The target was a phage protein from Bacillus, possibly a single domain of it.

Target sequence: MTRKEQFMELMKMTAIKGMTVFYFGVKMKDFPQEELIVNHVDNLDKKLEYIDKTYNDDMKHASGMVEITSFGHSLDMTTMPDDVIYEFDEEN

Starting nanobody, numbered sequentially along the chain: QVKLEESGGGLVQAGGSLRLSCAASGRINRRYYMGWFRQTPGKERELVAAIRWRGGRTHYADSVKGRFTISRDNAKSTVYLQMNSLKPEDTAVYYCAALDLISAERYWGPGTQVTVSS

Predicted complex (target, then binder):
């Protein structure tokens, strides 16, 4: 099972298990620091479609500049660390 | 779309200082890193310094630690690179960059020449 298949299987279980958030760590080329990006389950299907289109089986972005290095889900926002990026807080 | 505009490059003697500025037009949000890469002829661009918009987390190349400081002004959507104790090895074209951590999109400025004479 590829890392991408493991990612997709785990993320699809988010809503089934009653989890309200999912997260993934990203690492940029030339940066040592992983950054944790947190999403609300309402965005799950859209986010999975995006990652499926833009990341390869090793969870590296097609550009080669970003890799998803960890992933999971959680019950709600209160269990997440303070120093994360909440994607649903992003402004256009 | 983010557009980047650099200023502050120039010629300086070794041991001197320069301050680079990069203004972003368009919305910089919490998911962006901004920073500086540099490039010498015949080599790939290398990261110099970066700052995460959320929380101000910084990262520096080992070759510039202790000499360069990156900072930001959120109200102006601007990042600064204070370059102190400059060496001839710092001579390069310096590019401002913005990187969207979620989309992996990257935006570059046109670059500004920094030349450090001995």
């Amino acid at each position: 099972m590829t890392r991408k298949e493991q990612f997709m299987e785990l993320m699809k279980m988010t809503a089934i298990k009653g989890m309200t958030v999912f997260y993934f760590g990203v690492k940029m080329k030339d940066f040592p620091q992983e950054e944790l990006i947190v999403n609300h389950v309402d965005n799950l299907d859209k986010k999975l479609e995006y990652i499926d289109k833009t990341y390869n089986d090793d969870m590296k972005h097609a550009s080669g500049m970003v890799e998803i290095t960890s992933f999971g889900h959680s019950l709600d926002m209160t269990t997440m660390p303070d120093d994360v990026i909440y994607e649903f807080d992003e402004e256009n | 779309q983010v557009k980047l505009e650099e200023s502050g490059g120039g010629l300086v003697q070794a041991g001197g200082s320069l301050r680079l500025s990069c203004a972003a037009s368009g919305r910089i949000n919490r998911r962006y890193y901004m920073g500086w890469f540099r490039q010498t002829p015949g080599k790939e661009r290398e990261l110099v310094a970066a700052i995460r918009w959320r929380g101000g987390r910084t990262h520096y190349a080992d070759s510039v630690k202790g000499r360069f400081t990156i900072s930001r002004d959120n109200a102006k959507s601007t990042v600064y690179l204070q370059m102190n104790s400059l060496k001839p090895e710092d001579t390069a074209v310096y590019y401002c960059a913005a990187l969207d951590l979620i989309s992996a999109e990257r935006y570059w400025g046109p670059g500004t020449q920094v030349t450090v004479s001995s």

Every structure here was predicted, and each change in binding was judged by a computed score for the interface, with nothing measured at the bench.

## Round 1: H59Q and S103Y

We begin with H59Q in CDR2 and S103Y in CDR3, which together were level with the starting design by the score. The glutamine stayed against the target's F31 but lost the histidine's contact with P32. The tyrosine exchanged the serine's backbone hydrogen bond to target H61 for a contact with Y50. Gains and losses may have cancelled, and the starting design remained the baseline.

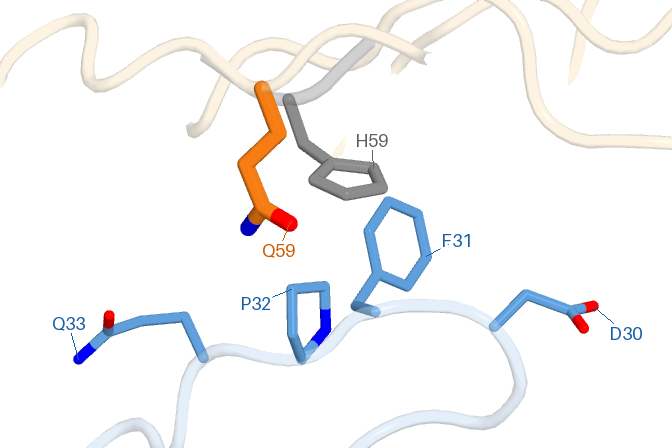
H59Q beside target D30, F31, P32 and Q33, with the old side chain in gray, the new one in orange and the target's residues in blue. Only one of the repeated predictions is pictured each time, with dashes for its possible hydrogen bonds; the text goes by what most predictions agree on, which may be fewer bonds.

## Round 2: N29F

N29F, alone in CDR1, was superior by the score. The asparagine had only grazed the target's E91, whereas the phenylalanine lay against neighboring E90 in the same helix. A glutamate has a nonpolar stem beneath its charged tip, and covering it with a ring plausibly explains the gain. F29 entered the baseline.

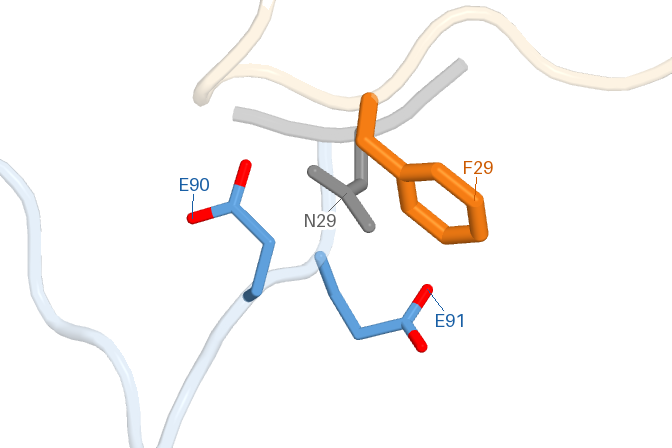
N29F with the target's E90 and E91.

## Round 3: F29N and A104G

Pairing the reversal F29N with A104G in CDR3 gave a tie by the score. Position 29 lost its hold on target E90, and the glycine only brushed S63, M65 and V66, where alanine had rested on H61 and V66. Meanwhile, binder R106 gained a salt bridge to target D30, which may have offset the missing ring. Neither edit was kept.

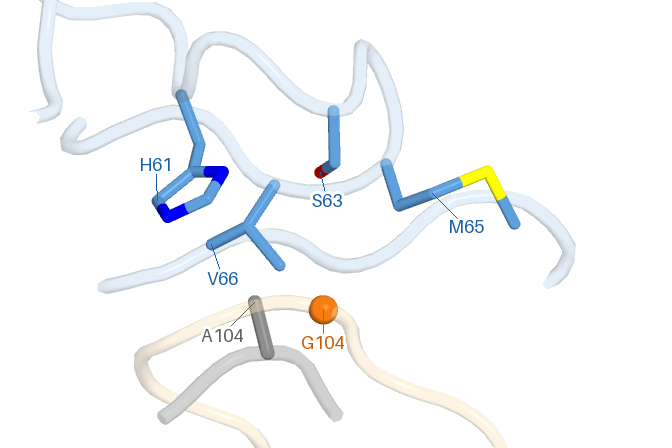
A104G near target H61, S63, M65 and V66.

## Round 4: Y33F and R57L

With Y33F in CDR1 and R57L in CDR2, the design stood about even by the score. The phenylalanine lost the tyrosine's hydrogen bond to target E35, but still met F31 and E35 and added M28. The leucine stayed against target Q33 without the arginine's salt bridges to E35 and D83. Those polar links seemed dispensable here, at least with a ring still at binder position 33. The baseline was unchanged.

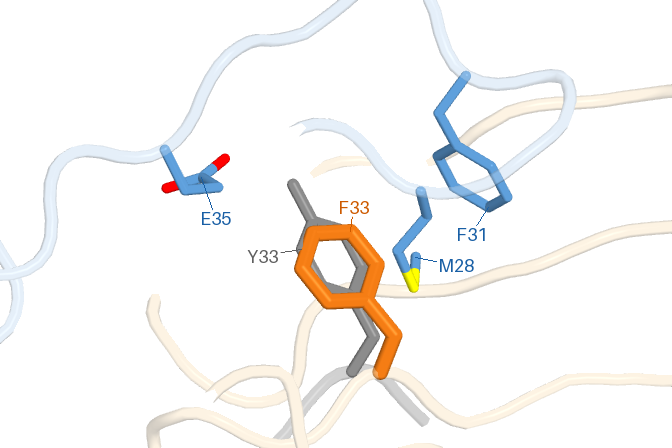
Y33F among the target's M28, F31 and E35.

## Round 5: L101T and R106K

Two CDR3 edits, L101T and R106K, left the design far inferior by the score. The leucine had covered V26, M28 and E35 on the target's strands, and the arginine had leaned on M65. The variant could not be placed on the target with confidence, so there were no new contacts to read. A small, polar threonine would seem ill suited to that largely greasy patch, but the lysine may share the blame. Both were dropped.

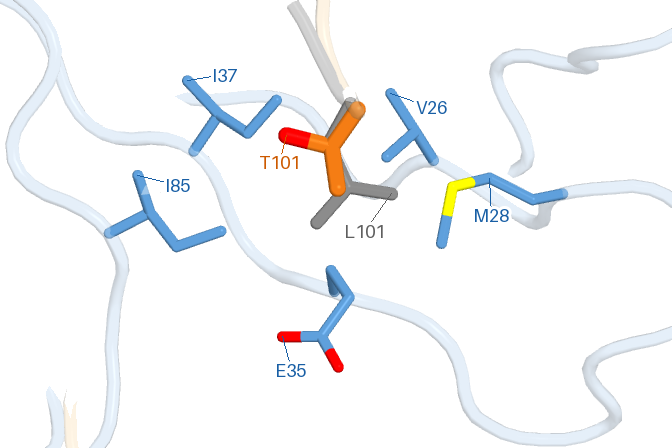
L101T with target V26, M28, E35, I37 and I85.

## Round 6: F29L and S103P

The combination of F29L and S103P was inferior by the score and was set aside. Unlike the ring that had met target E90, the leucine found no lasting partner. The proline reached target Y50, which the serine had only skimmed, but proline also constrains a loop and cannot donate a backbone hydrogen bond. In CDR2, binder R52 and H59 lost their packing against target E35 and P32, respectively. Either edit could have been responsible.

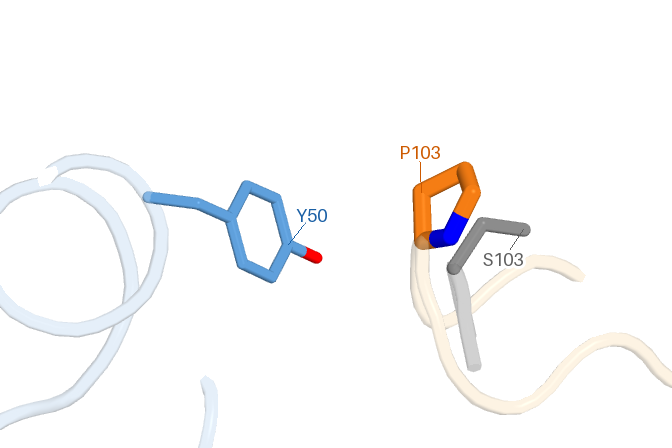
S103P next to the target's Y50.

## Round 7: R57N

On its own, R57N made little difference by the score. The arginine had lain along target Q33 and formed salt bridges with E35 and D83, while the shorter, neutral asparagine hardly reached Q33 and D83. As in round 4, this design apparently did not depend on a positive charge at binder position 57. The baseline kept its arginine.

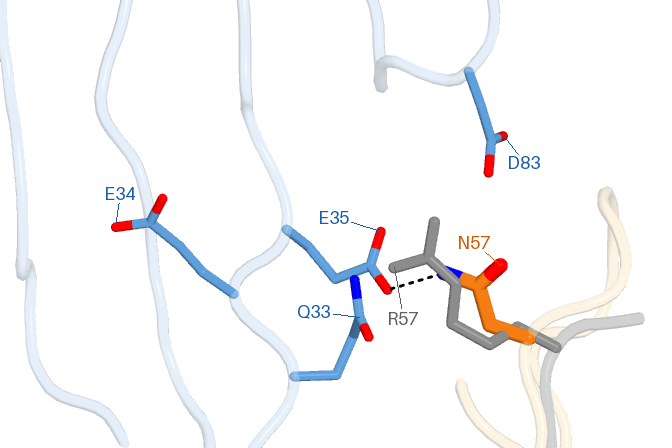
R57N with target Q33, E34, E35 and D83.

## Round 8: R30S and I102L

Next came R30S in CDR1 and I102L in CDR3, and the pair was far superior by the score. The serine preserved a backbone hydrogen bond to target E90 and added another hydrogen bond to that residue. Isoleucine had sat against target I37 and E87, but leucine settled among F24, K47, Y50, I51 and Y55, with a backbone hydrogen bond to Y55.

Leucine branches farther from the backbone than isoleucine, which may have let it fit this aromatic-rich pocket. Elsewhere, binder R31 gained contact with target I37, and binder R57 bonded to the backbone of target E34. The credit could not be divided between the edits, and both joined the baseline.

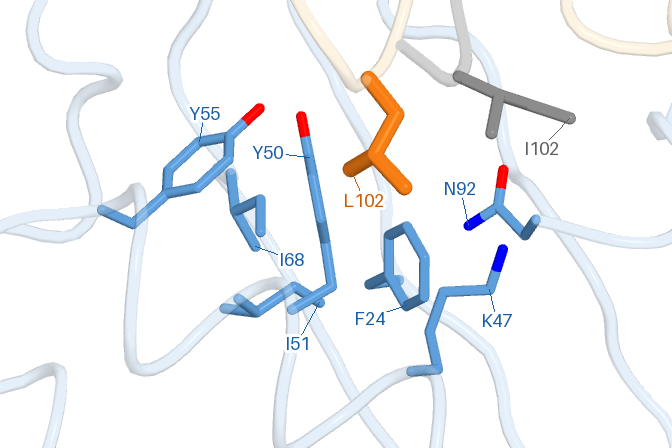
I102L with the target's F24, K47, Y50, I51, Y55, I68 and N92.

## Round 9: S103T

The single edit S103T was on a par with the baseline by the score. Threonine kept the backbone hydrogen bond to target H61 and, being a methyl group larger, also touched Y50. There seemed to be room for the extra bulk but no reward for it, and serine stayed.

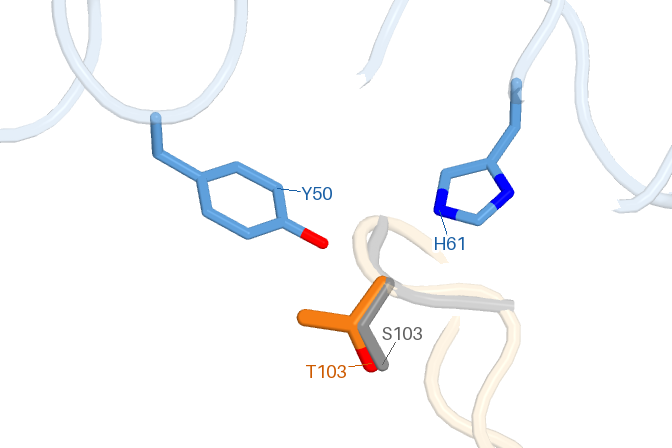
S103T beside target Y50 and H61.

## Round 10: L101A and L102I

L101A together with L102I proved inferior by the score. The alanine retained target M28 but no longer reached V26 or E35. The isoleucine left the aromatic pocket for I37 and E87, and its backbone hydrogen bond went to Y50 in place of Y55. Binder R31 also lost its salt bridge to target E87. Poorer nonpolar coverage by CDR3 was a likely cause, though the edits could not be separated. The baseline kept both leucines.

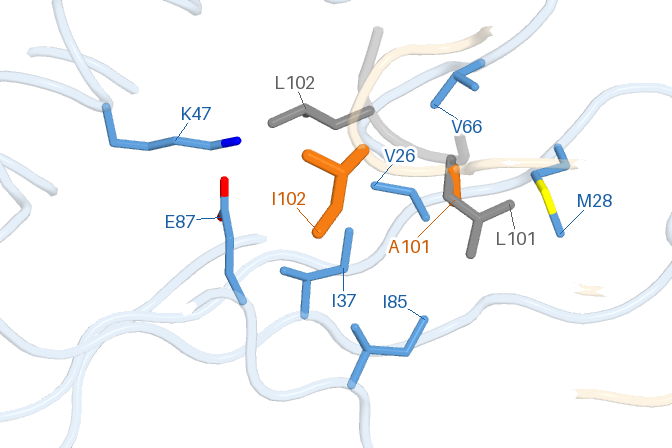
L102I and L101A with target V26, M28, I37, K47, V66, I85 and E87.

## Round 11: F29N and Y33R

When F29N was combined with Y33R, both in CDR1, the result was far inferior by the score. The phenylalanine had rested on target E91 in this baseline, and the asparagine held no consistent contact. The arginine still met target F31 and E35, even forming a salt bridge with E35, while binder L101 slipped off target V26. A new charge pair evidently did not make up for the loss of two aromatic rings, and neither edit was retained.

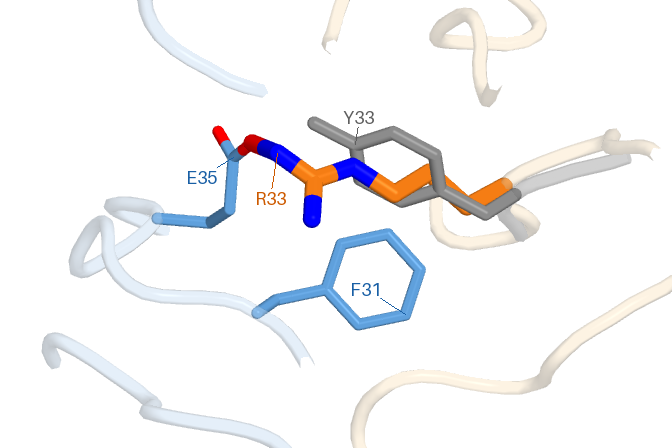
Y33R with the target's F31 and E35.

## Round 12: R31T and Y33N

Another CDR1 pair, R31T and Y33N, came out far inferior by the score. The arginine had lain against target I37 and E87 and formed a salt bridge with E87, despite the like charge of K47 nearby. The tyrosine had contacted target F31 and hydrogen-bonded to E35. No reliable placement emerged for the variant. Shortening both side chains may have removed too much of the loop's support, and the baseline stood.

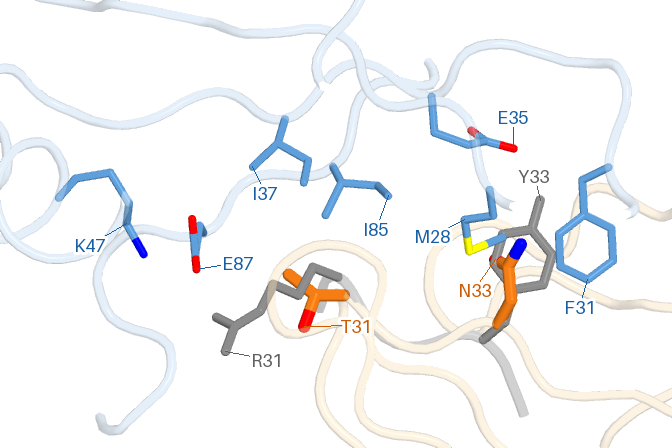
R31T and Y33N with target M28, F31, E35, I37, K47, I85 and E87.

## Round 13: G56S and A104G

G56S in CDR2 and A104G in CDR3 were jointly superior by the score, and both went into the baseline. Position 56 had no stable target contact before or after, and G104 gave up the alanine's packing against target H61 and V66. The gains appeared nearby: binder S103 added a backbone hydrogen bond to target S63, and binder R106 bonded to the backbone of target K29.

Glycine's flexibility may have let CDR3 settle differently, which would fit the tie in round 3, when it accompanied the loss of F29. Still, neither edit was tested alone.

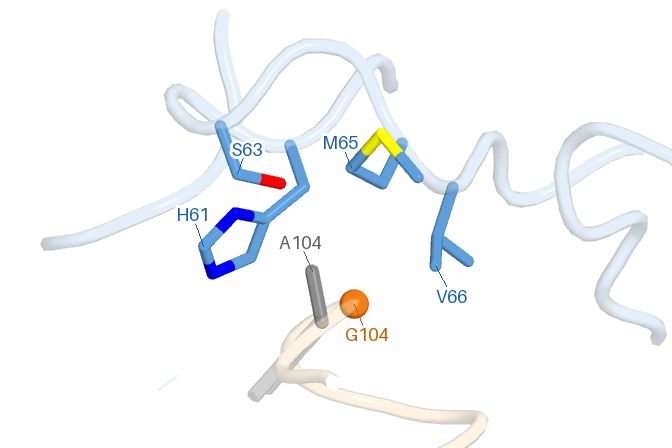
A104G alongside the target's H61, S63, M65 and V66.

## Round 14: M34L and S103T

With M34L in CDR1 and S103T, the design was inferior by the score, so both were discarded. Neither residue at position 34 engaged the target. The threonine touched target Y50 and kept the backbone bond to H61, but lost the one to S63. That loss may have mattered, or the leucine may have altered the nanobody's own packing. The contacts did not settle the question.

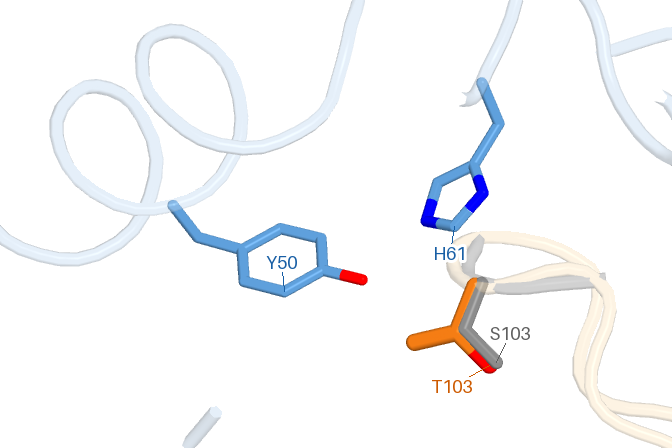
S103T near target Y50 and H61.

## Round 15: L99G and S103T

By the score, the CDR3 edits L99G and S103T were inferior to the baseline, which stayed as it was. The leucine had covered target M28 and F31, and glycine had no side chain to offer them. Binder Y33 also shifted from target E35 to M28, losing its hydrogen bond. Since the threonine kept its backbone bonds to target H61 and S63 and had been tolerated alone, the missing leucine was the likelier cause.

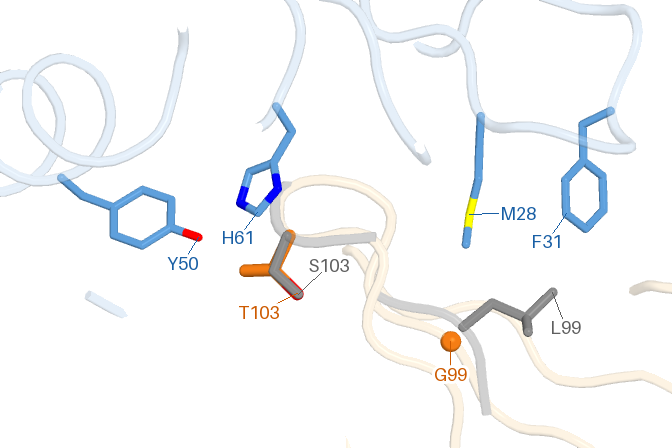
S103T and L99G with the target's M28, F31, Y50 and H61.

## Round 16: R57K and D100N

Two conservative edits, R57K in CDR2 and D100N in CDR3, yielded a design inferior by the score. The lysine kept the salt bridge to target E35 and hydrogen-bonded to Q33, but lost the links to D83 and the E34 backbone. Position 100 remained at the fringe of target M28 and V66, while binder L101 lost V26. An earlier baseline had tolerated larger changes at position 57, so the lysine could not simply be blamed. Neither edit was carried forward.

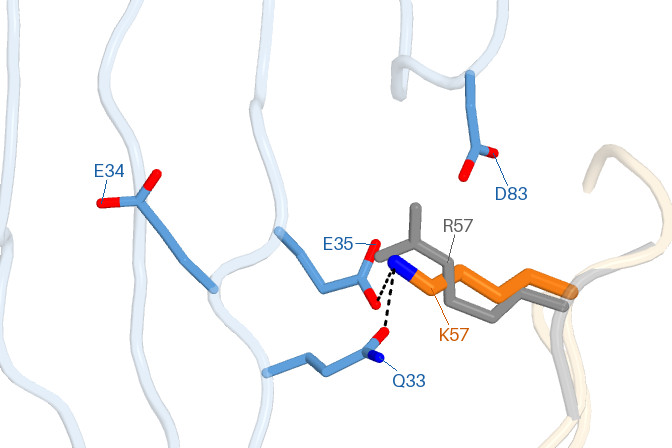
R57K beside target Q33, E34, E35 and D83.

## Round 17: I28L and S103T

I28L in CDR1, paired with S103T, was roughly equal to the baseline by the score and did not replace it. Both residues at position 28 made only glancing contact with target E91. The threonine again gained target Y50 and lost the backbone bond to S63. That exchange apparently cost little, which pointed toward M34L as the trouble in round 14.

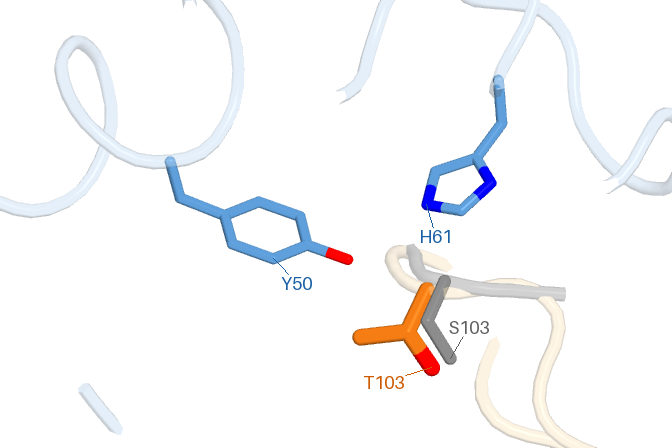
S103T with the target's Y50 and H61.

## Round 18: S30V and Y33M

The CDR1 edits S30V and Y33M ranked as inferior by the score and were not kept. The serine had been hydrogen-bonding to target E91, whereas the valine, with no hydroxyl, lost those bonds and lay against E87. The methionine still met target F31 but lost contact with E35 altogether. Nonpolar replacements thus gave up links to acidic residues at both sites, and either loss might explain the decline.

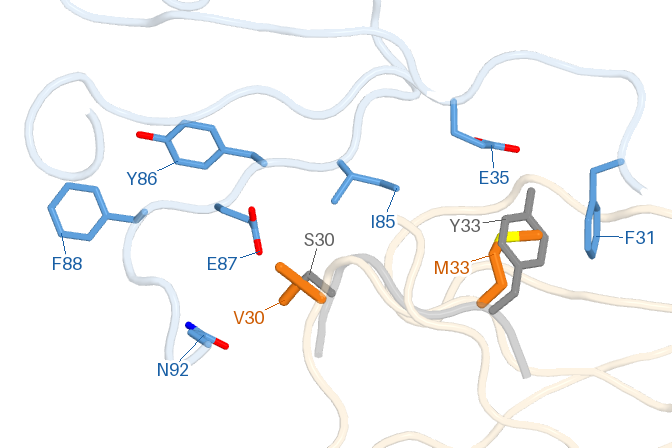
S30V and Y33M with target F31, E35, I85, Y86, E87, F88 and N92.

## Round 19: R31K and L102I

R31K combined with L102I was far inferior by the score, and the baseline held. The lysine kept the salt bridge to target E87 and still sat near the like charge of K47, but lacked the arginine's close packing against E87. The isoleucine retained target F24, Y50 and the backbone bond to Y55, yet traded side-chain contact with K47 and Y55 for I37. Binder L101 lost target V26 as well. Preserving charge and greasiness was apparently not enough without the matching shape, though each edit's share remained unknown.

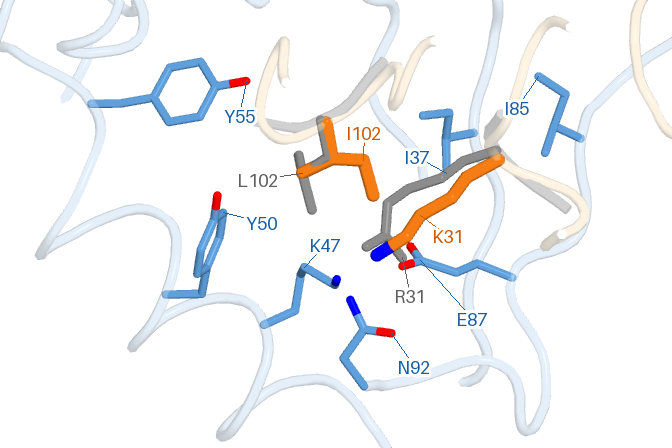
L102I and R31K with the target's I37, K47, Y50, Y55, I85, E87 and N92.

## What the predictions favor

The best design overall came from round 13 and carried N29F, R30S, G56S, I102L and A104G. It was far superior to the start by the score, and its interface was predicted with confidence.

Final sequence: QVKLEESGGGLVQAGGSLRLSCAASGRIFSRYYMGWFRQTPGKERELVAAIRWRGSRTHYADSVKGRFTISRDNAKSTVYLQMNSLKPEDTAVYYCAALDLLSGERYWGPGTQVTVSS

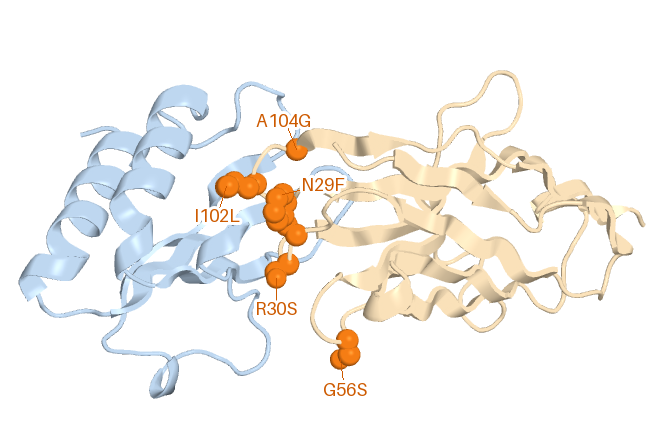
The whole final complex, with the target in pale blue, the binder in pale orange and the side chains that differ from the start as orange spheres.

For this target, the predictions favor a well-fitted nonpolar CDR3: L99 over the target's M28 and F31, L101 across V26 and M28, and L102 among F24, K47, Y50 and Y55. A small residue at binder position 103, with backbone bonds toward target H61 and S63, and glycine at 104 suited the rest of the loop.

In CDR1, they favor phenylalanine at 29, the only gain isolated by a single edit, and serine at 30, both facing the target's helical E90 and E91. They also favor arginine at 31 against target E87 and an aromatic ring at 33 against target F31 and E35. In CDR2, R52 and R57 paired with target E35 and D83, although R52 was never varied and an earlier baseline could spare R57.

The changes to avoid, bearing in mind that these were tested in pairs, are shrinking L99 or L101, putting isoleucine at 102, shortening R31 and removing the ring at 33. Predicted binding appeared to depend more on side chains that fitted the target's surface than on extra salt bridges.